The target was an HPr family phosphocarrier protein from Kallipyga, and the binder was a minibinder of 70 residues.

Target sequence (possibly one domain of the full protein): MVEKEITINNKMGLQSRAASNFVATAQHFDSDIYLEKNQVIFNGKSIMSLLSMSLSGGESVLVRCDGEDEEEALGAIEDYLNTGIHKL

Starting binder sequence, the first working design: SAAARRAALRAAIERQFDRVFVAMSPRIDVSAAETLRAGRDAIRYFLERPPESDAELRRRMVEFLRRRFQ

Predicted structure:
């Protein structure tokens, strides 16, 4: 299990399209992927979970990855959140 | 048990919703509220009308979301 606090550099945060792209990225990995904000845990592979989180640009979130590919998953998630560049 | 089977079915529906919606999302423009409602509606619909297989669930989920977002 690996974790890192990451600041969201996407200007609009994780709304519809950005959240969809996040889930698409997360779906490439076998690891469980969670985001924690204000002690509430959200499933990073669930679009409904991410949309209910209401994460704005400039906010920080704790990302936790747990599985065989956990380090690769965390790296990909960090790259997505830091750059805001569409991957895939 | 019946409760365990229903929970497993709900989880399968949610996973297929996530996969199908994400695949559709580059070509559609829907709000967060519309997405959440669609997810809730899909769960209710497929719990009441269970698919016989994952392949059937995926096909029917694509149809369900196309009708809703097109």
């Amino acid at each position: 299990m690996v974790e890192k606090e990451i600041t969201i550099n996407n200007k609009m945060g994780l709304q519809s399209r950005a959240a969809s792209n996040f889930v698409a990225t997360a779906q490439h990995f076998d690891s469980d992927i969670y985001l924690e904000k204000n002690q509430v845990i959200f499933n990073g592979k669930s679009i409904m979970s991410l949309l209910s989180m209401s994460l704005s640009g400039g906010e920080s979130v704790l990302v936790r990855c747990d599985g065989e590919d956990e380090e690769e998953a965390l790296g990909a998630i960090e790259d997505y959140l830091n750059t805001g560049i569409h991957k895939l | 048990s019946a409760a365990a089977r229903r929970a497993a079915l709900r989880a399968a529906i949610e996973r297929q919703f996530d996969r199908v919606f994400v695949a559709m999302s580059p070509r559609i423009d829907v709000s967060a509220a519309e997405t959440l409602r669609a997810g809730r509606d899909a769960i209710r619909y497929f719990l009441e009308r269970p698919p016989e297989s994952d392949a059937e669930l995926r096909r029917r989920m694509v149809e369900f979301l196309r009708r809703r977002f097109q």

All structures and binding outcomes described here were computed from predicted interfaces; none has been measured.

The first variant, p.Leu36Val/p.Gly39Met, altered two positions on the binder's helix 2. In the starting design, Leu36 lay against target Met48 and Leu51, whereas Gly39 only grazed Met48. The variant behaved, by prediction, as a severely compromised binder, and the starting design was retained. Neither new side chain could be assigned reliable contacts, because the model no longer settled on a binding pose. Valine is smaller than leucine and may have filled the apolar contact less well, but methionine arrived at the same time, so the loss cannot be assigned to either swap.

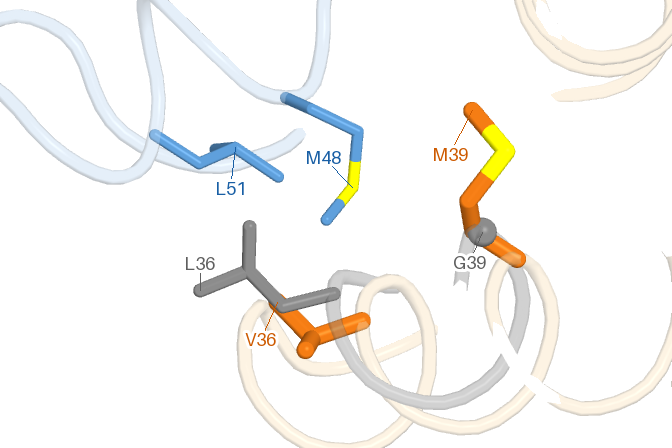
Close-up of p.Leu36Val/p.Gly39Met near target Met48 and Leu51, with the old side chains in gray, the new ones in orange and the target's residues in blue. Each close-up shows one of several predicted models, with close polar atoms joined by dashes; a bond that most other predictions lack is treated as absent in the text.

The next variant, p.Asp18Ile, changed a residue on helix 1 of the binder. Asp18 rested against target Ser46, and its side chain hydrogen-bonded to the backbone of target Ile47. Predicted affinity for the target after p.Asp18Ile was greatly reduced, and the working design stayed as it was. No dependable pose was recovered. Isoleucine has an apolar side chain that cannot form a hydrogen bond, so loss of the bond to Ile47 probably contributed.

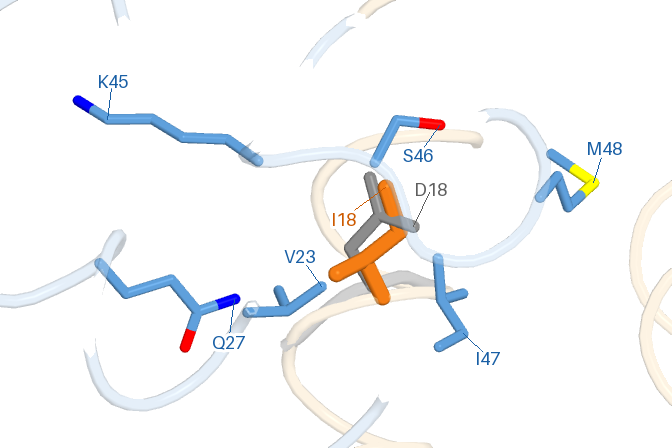
Close-up of p.Asp18Ile, laid onto the earlier design's pose, with target Lys45, Ser46, Ile47 and Met48 among the residues drawn.

Variant p.Asp18Phe placed an aromatic ring at the same helix 1 position, again in the starting design. The residue replaced was therefore the same aspartate, with its contact to target Ser46 and its hydrogen bond to the Ile47 backbone. My guess, from the prediction, is that p.Asp18Phe weakens binding substantially; the swap was not kept. Once more the model gave no trustworthy placement. Phenylalanine is larger than isoleucine but equally unable to replace the side-chain hydrogen bond, which suggests that added apolar bulk did not compensate for lost polarity here.

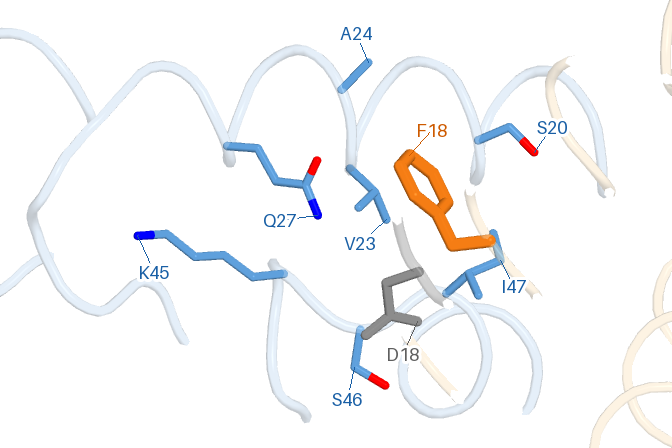
Close-up of p.Asp18Phe, with target Ser46, Ile47, Val23 and Ala24 among the residues drawn.

Variant p.Val30Pro moved to the loop between the binder's helices. Val30 made only marginal contact with target Ser16. The predicted call on p.Val30Pro was enhanced binding, and the proline was carried forward into the working design. Pro30 itself touched Ser16 as lightly as valine had. The gains lay elsewhere: binder Asp29 formed a salt bridge with target Arg17, and binder Ile43 came to rest against target Met48. Proline restricts the backbone, so it may have steadied the loop in a favorable shape, though the contacts do not prove this.

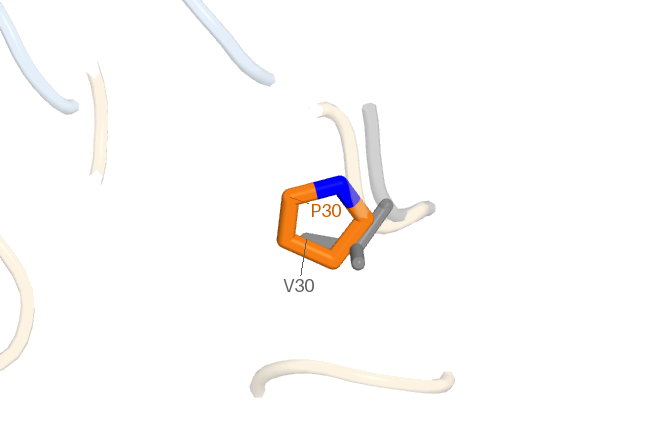
Close-up of p.Val30Pro in the binder loop, where no target residue is close enough to be drawn.

Variant p.Asp18Ser returned to helix 1, now with Pro30 in place. Asp18 still contacted target Ser46 and hydrogen-bonded through its side chain to the backbone of target Ile47. Introducing p.Asp18Ser into the binder increased its predicted affinity for the target, and Ser18 joined the working design. Serine kept the hydrogen bond to Ile47 but gave up the contact with Ser46, while binder Glu14 gained a hydrogen bond to that same Ser46. A small, uncharged, polar side chain appears to suit this position, since it preserved the bond that isoleucine and phenylalanine could not make.

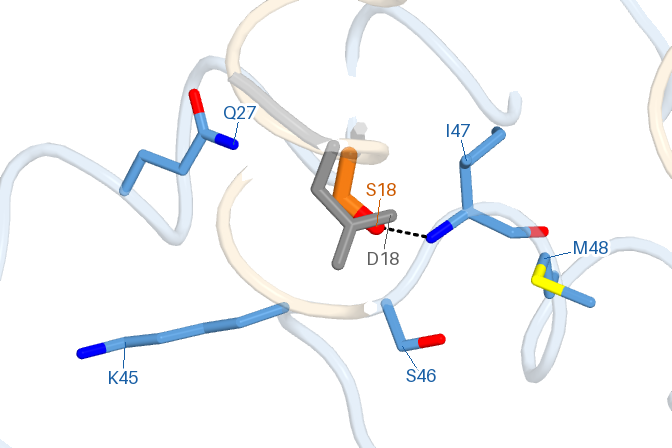
Close-up of p.Asp18Ser, with target Ser46, Ile47 and Met48 among the residues drawn.

Variant p.Leu36Asn tested helix 2 again, this time with a single swap. Leu36 was set against target Met48 and Leu51. The variant behaved in the model as a compromised binder, and leucine was kept. Asn36 retained only faint contact with both target residues. Binder Glu14 and Ser18 drew closer to target Ser46 and Ile47, respectively, but the backbone hydrogen bond from binder Ile28 to target Arg17 disappeared. Asparagine's polar amide is probably a poor match for the apolar surface of Met48 and Leu51.

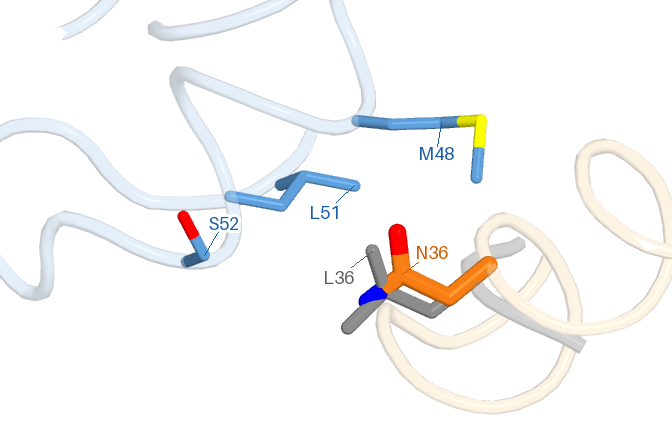
Close-up of p.Leu36Asn, with target Met48, Leu51 and Ser52 drawn.

Variant p.Asp29Ser removed a negative charge from the binder loop. In the working design at this stage, Asp29 had only slight contact with target Arg17. Predicted affinity for the target after p.Asp29Ser was essentially unchanged, and aspartate was retained. Ser29 touched Arg17 just as lightly. Opposite charges should attract, but the contact was so slight that the charge probably contributed little in this pose.

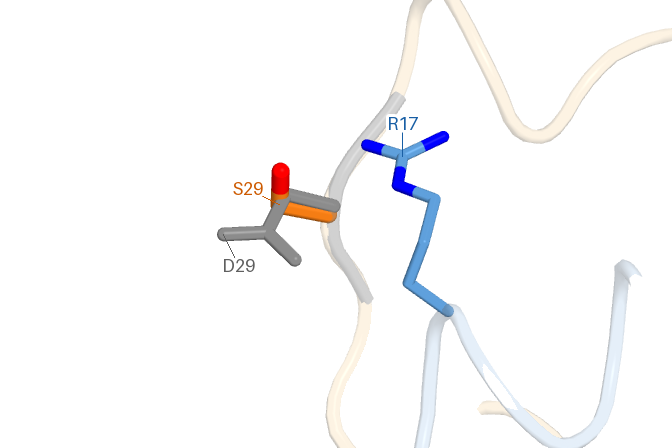
Close-up of p.Asp29Ser, with target Arg17 drawn.

Variant p.Ile28Ala shortened the side chain of the neighboring loop residue. Ile28 contributed a hydrogen bond from its backbone, not its side chain, to target Arg17. My guess, following the prediction, is that p.Ile28Ala weakens binding; isoleucine therefore remained. Ala28 had no lasting contact with the target, and the backbone hydrogen bond from binder Ser25 to Arg17 was lost as well. Alanine can form the same backbone bond in principle, so the effect was probably indirect, with the smaller side chain holding this segment less firmly in place.

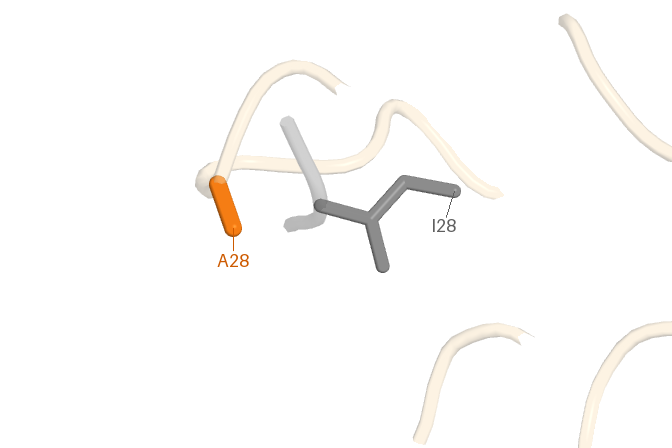
Close-up of p.Ile28Ala in the binder loop, where no target residue is close enough to be drawn.

Variant p.Glu52Arg reversed a charge in a binder loop away from the interface. Glu52 had no consistent contact with the target. The predicted call on p.Glu52Arg was that it did essentially nothing to binding, and glutamate stayed in the working design. Arg52 made no consistent contact either. With neither side chain engaged, the charge reversal had little opportunity to matter.

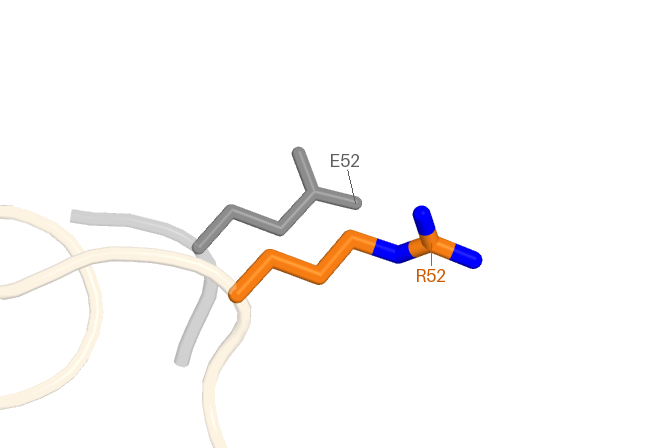
Close-up of p.Glu52Arg, where no target residue is close enough to be drawn.

Variant p.Asp29Ser/p.Ala32Pro combined the earlier loop swap with a proline on helix 2. Asp29 made its slight contact with target Arg17, and Ala32 sat against target Leu51. Introducing p.Asp29Ser/p.Ala32Pro into the binder left its predicted affinity for the target about the same, and neither swap was adopted. Ser29 still brushed Arg17, Pro32 made light contact with target Ser16 and Leu51, and binder Glu14 now lay against target Ser46. The new contact at Ser46 may have offset the weaker one at Leu51, although the pair does not separate the two effects.

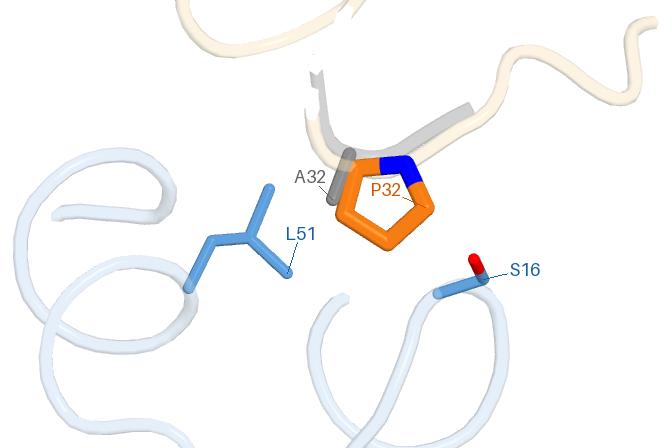
Close-up of p.Ala32Pro, from the variant that also carried p.Asp29Ser, with target Ser16 and Leu51 drawn.

Variant p.Arg40Ala trimmed a long, positively charged side chain on helix 2. Arg40 reached target Met48 only marginally. The variant behaved as a binder predicted to be roughly equivalent to the working design, in which arginine was left. Ala40 kept the same marginal contact with Met48. Neither the length nor the charge of arginine seems to have been important here, as might be expected beside an uncharged methionine.

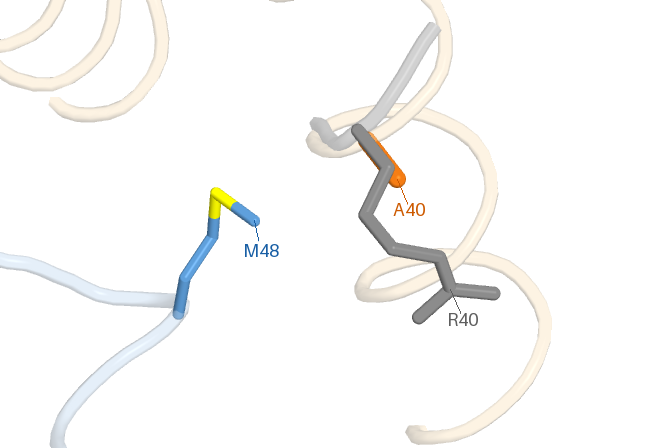
Close-up of p.Arg40Ala, with target Met48 drawn.

Variant p.Ala11Glu introduced a negative charge on helix 1. Ala11 had no stable contact with the target. Predicted affinity after p.Ala11Glu was about the same, and alanine was kept. Glu11 likewise found no stable partner on the target, so the added size and charge probably remained outside the interface.

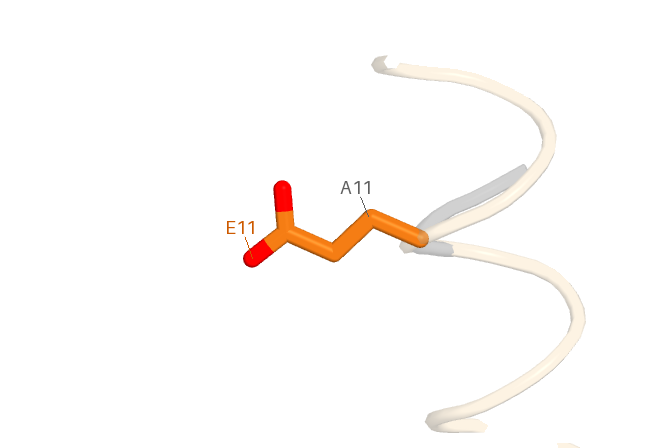
Close-up of p.Ala11Glu on helix 1, where no target residue is close enough to be drawn.

Variant p.Glu14Met/p.Ile28Glu changed helix 1 and the loop together. Glu14 hydrogen-bonded to target Ser46, and Ile28 supplied its backbone hydrogen bond to target Arg17. My guess, based on the prediction, is that p.Glu14Met/p.Ile28Glu weakens binding severely; both original residues were retained. Met14 made only glancing contact with Ser46, Glu28 had no lasting contact, and the backbone bond from binder Ser25 to Arg17 was also lost. Methionine cannot replace glutamate's side-chain hydrogen bond, but the two swaps were not separated, so their shares of the loss remain unknown.

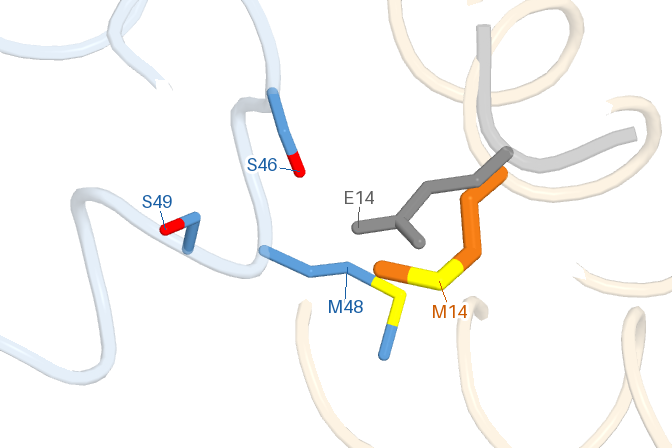
Close-up of p.Glu14Met, from the variant that also carried p.Ile28Glu, with target Ser46, Met48 and Ser49 drawn.

Variant p.Ala2Glu placed a negative charge near the start of helix 1. Ala2 had no steady contact with the target. The predicted call on p.Ala2Glu was no appreciable change in binding, and alanine stayed. Glu2 was equally detached from the target, which plausibly explains the neutral result.

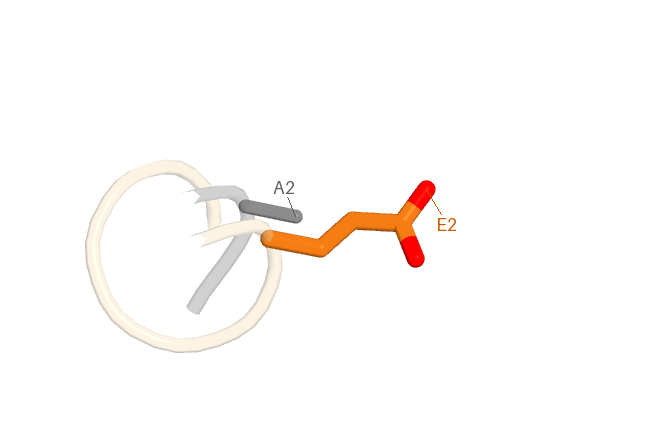
Close-up of p.Ala2Glu on helix 1, where no target residue is close enough to be drawn.

Variant p.Phe21Asp replaced an aromatic ring on helix 1 with a carboxylate. Phe21 lay against target Ile47. Introducing p.Phe21Asp into the binder sharply decreased its predicted affinity for the target, and phenylalanine was kept. Asp21 remained in contact with Ile47, and binder Thr35 moved against the same residue, but the backbone hydrogen bond from binder Ile28 to target Arg17 was lost. Contact alone was evidently not enough: a small charged group is probably a poor partner for an apolar isoleucine.

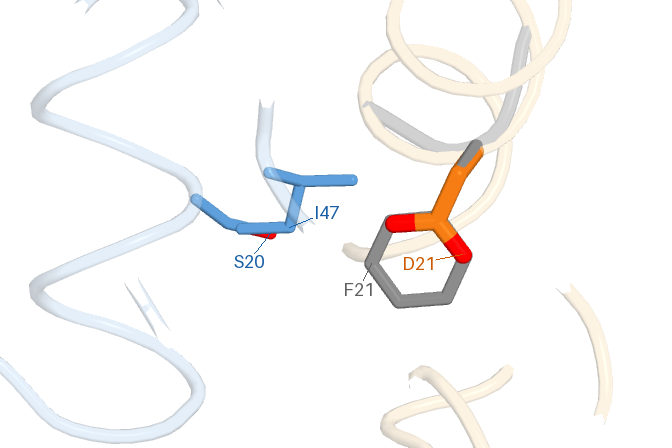
Close-up of p.Phe21Asp, with target Ser20 and Ile47 drawn.

Variant p.Glu14Asp/p.Thr35Ile combined a shorter acid on helix 1 with an apolar side chain on helix 2. Glu14 hydrogen-bonded to target Ser46, and Thr35 rested against target Leu51. The variant behaved as an improved binder in the prediction, and both swaps entered the working design. Asp14 kept the bond to Ser46 and also met target Met48; Ile35 touched both Ile47 and Leu51; and the backbone of binder Ala32 gained a hydrogen bond to target Ser16. Isoleucine's apolar surface suits Ile47 and Leu51, but the contribution of each swap was not isolated.

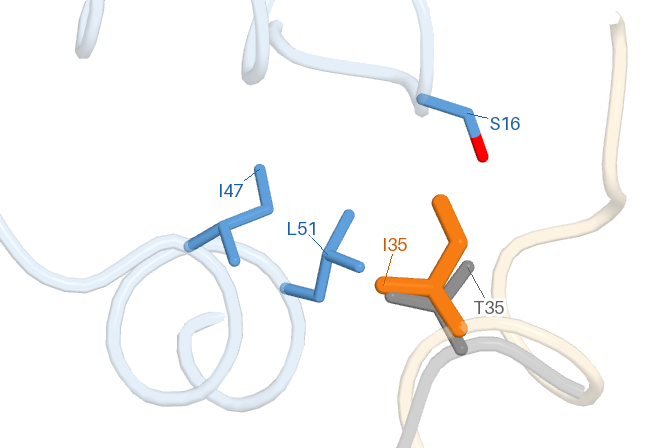
Close-up of p.Thr35Ile, from the variant that also carried p.Glu14Asp, with target Ser16, Ile47 and Leu51 drawn.

This last variant was the best design overall. It differed from the starting binder by p.Glu14Asp/p.Asp18Ser/p.Val30Pro/p.Thr35Ile and was predicted to bind far more strongly.

Final binder sequence: SAAARRAALRAAIDRQFSRVFVAMSPRIDPSAAEILRAGRDAIRYFLERPPESDAELRRRMVEFLRRRFQ

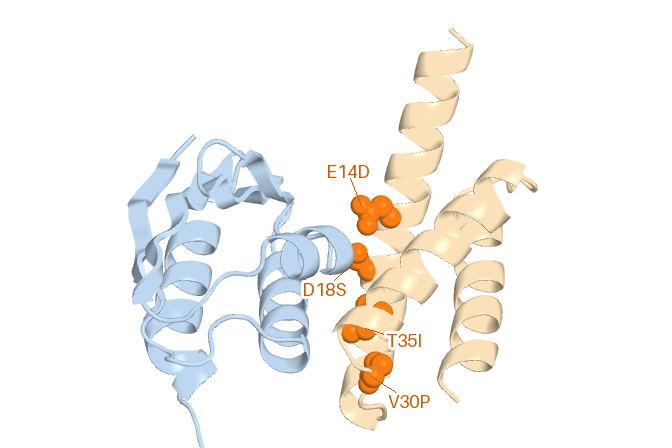
The whole final complex, with the target in pale blue, the binder in pale orange and the side chains that differ from the start shown as orange spheres.

Taken together, the predictions favored a binder that covers the target's apolar patch of Ile47, Met48 and Leu51 and makes polar contacts around it. On helix 1, Phe17 and Phe21 met this patch, and Val22 lay against target Val23 and Ala24. Of these three, only position 21 was tested, and aspartate there was strongly disfavored. On helix 2, position 36 favored leucine over asparagine; valine also failed there, but only alongside p.Gly39Met. Isoleucine at position 35 looked favorable, though it was tested only with Asp14.

Position 18 called for a small polar side chain that could bond to the backbone of Ile47: serine was preferred to aspartate, and isoleucine and phenylalanine were both strongly disfavored. An acid at position 14 could bond to target Ser46, but the preference for aspartate over glutamate remains tied to Ile35. In the loop, the predictions favored Pro30 and an intact Ile28, whose backbone, like that of Ser25, bonded to target Arg17. Asp29 formed a salt bridge with Arg17 in the final model, yet serine had been tolerated there earlier.

Swaps at positions 2, 11, 40 and 52 changed little, so these sites offered little leverage in the forms tested. The main things to avoid were charged or polar groups facing the apolar patch, apolar groups in place of the hydrogen-bonding side chain at position 18, and changes at position 28 that cost the backbone bonds to Arg17.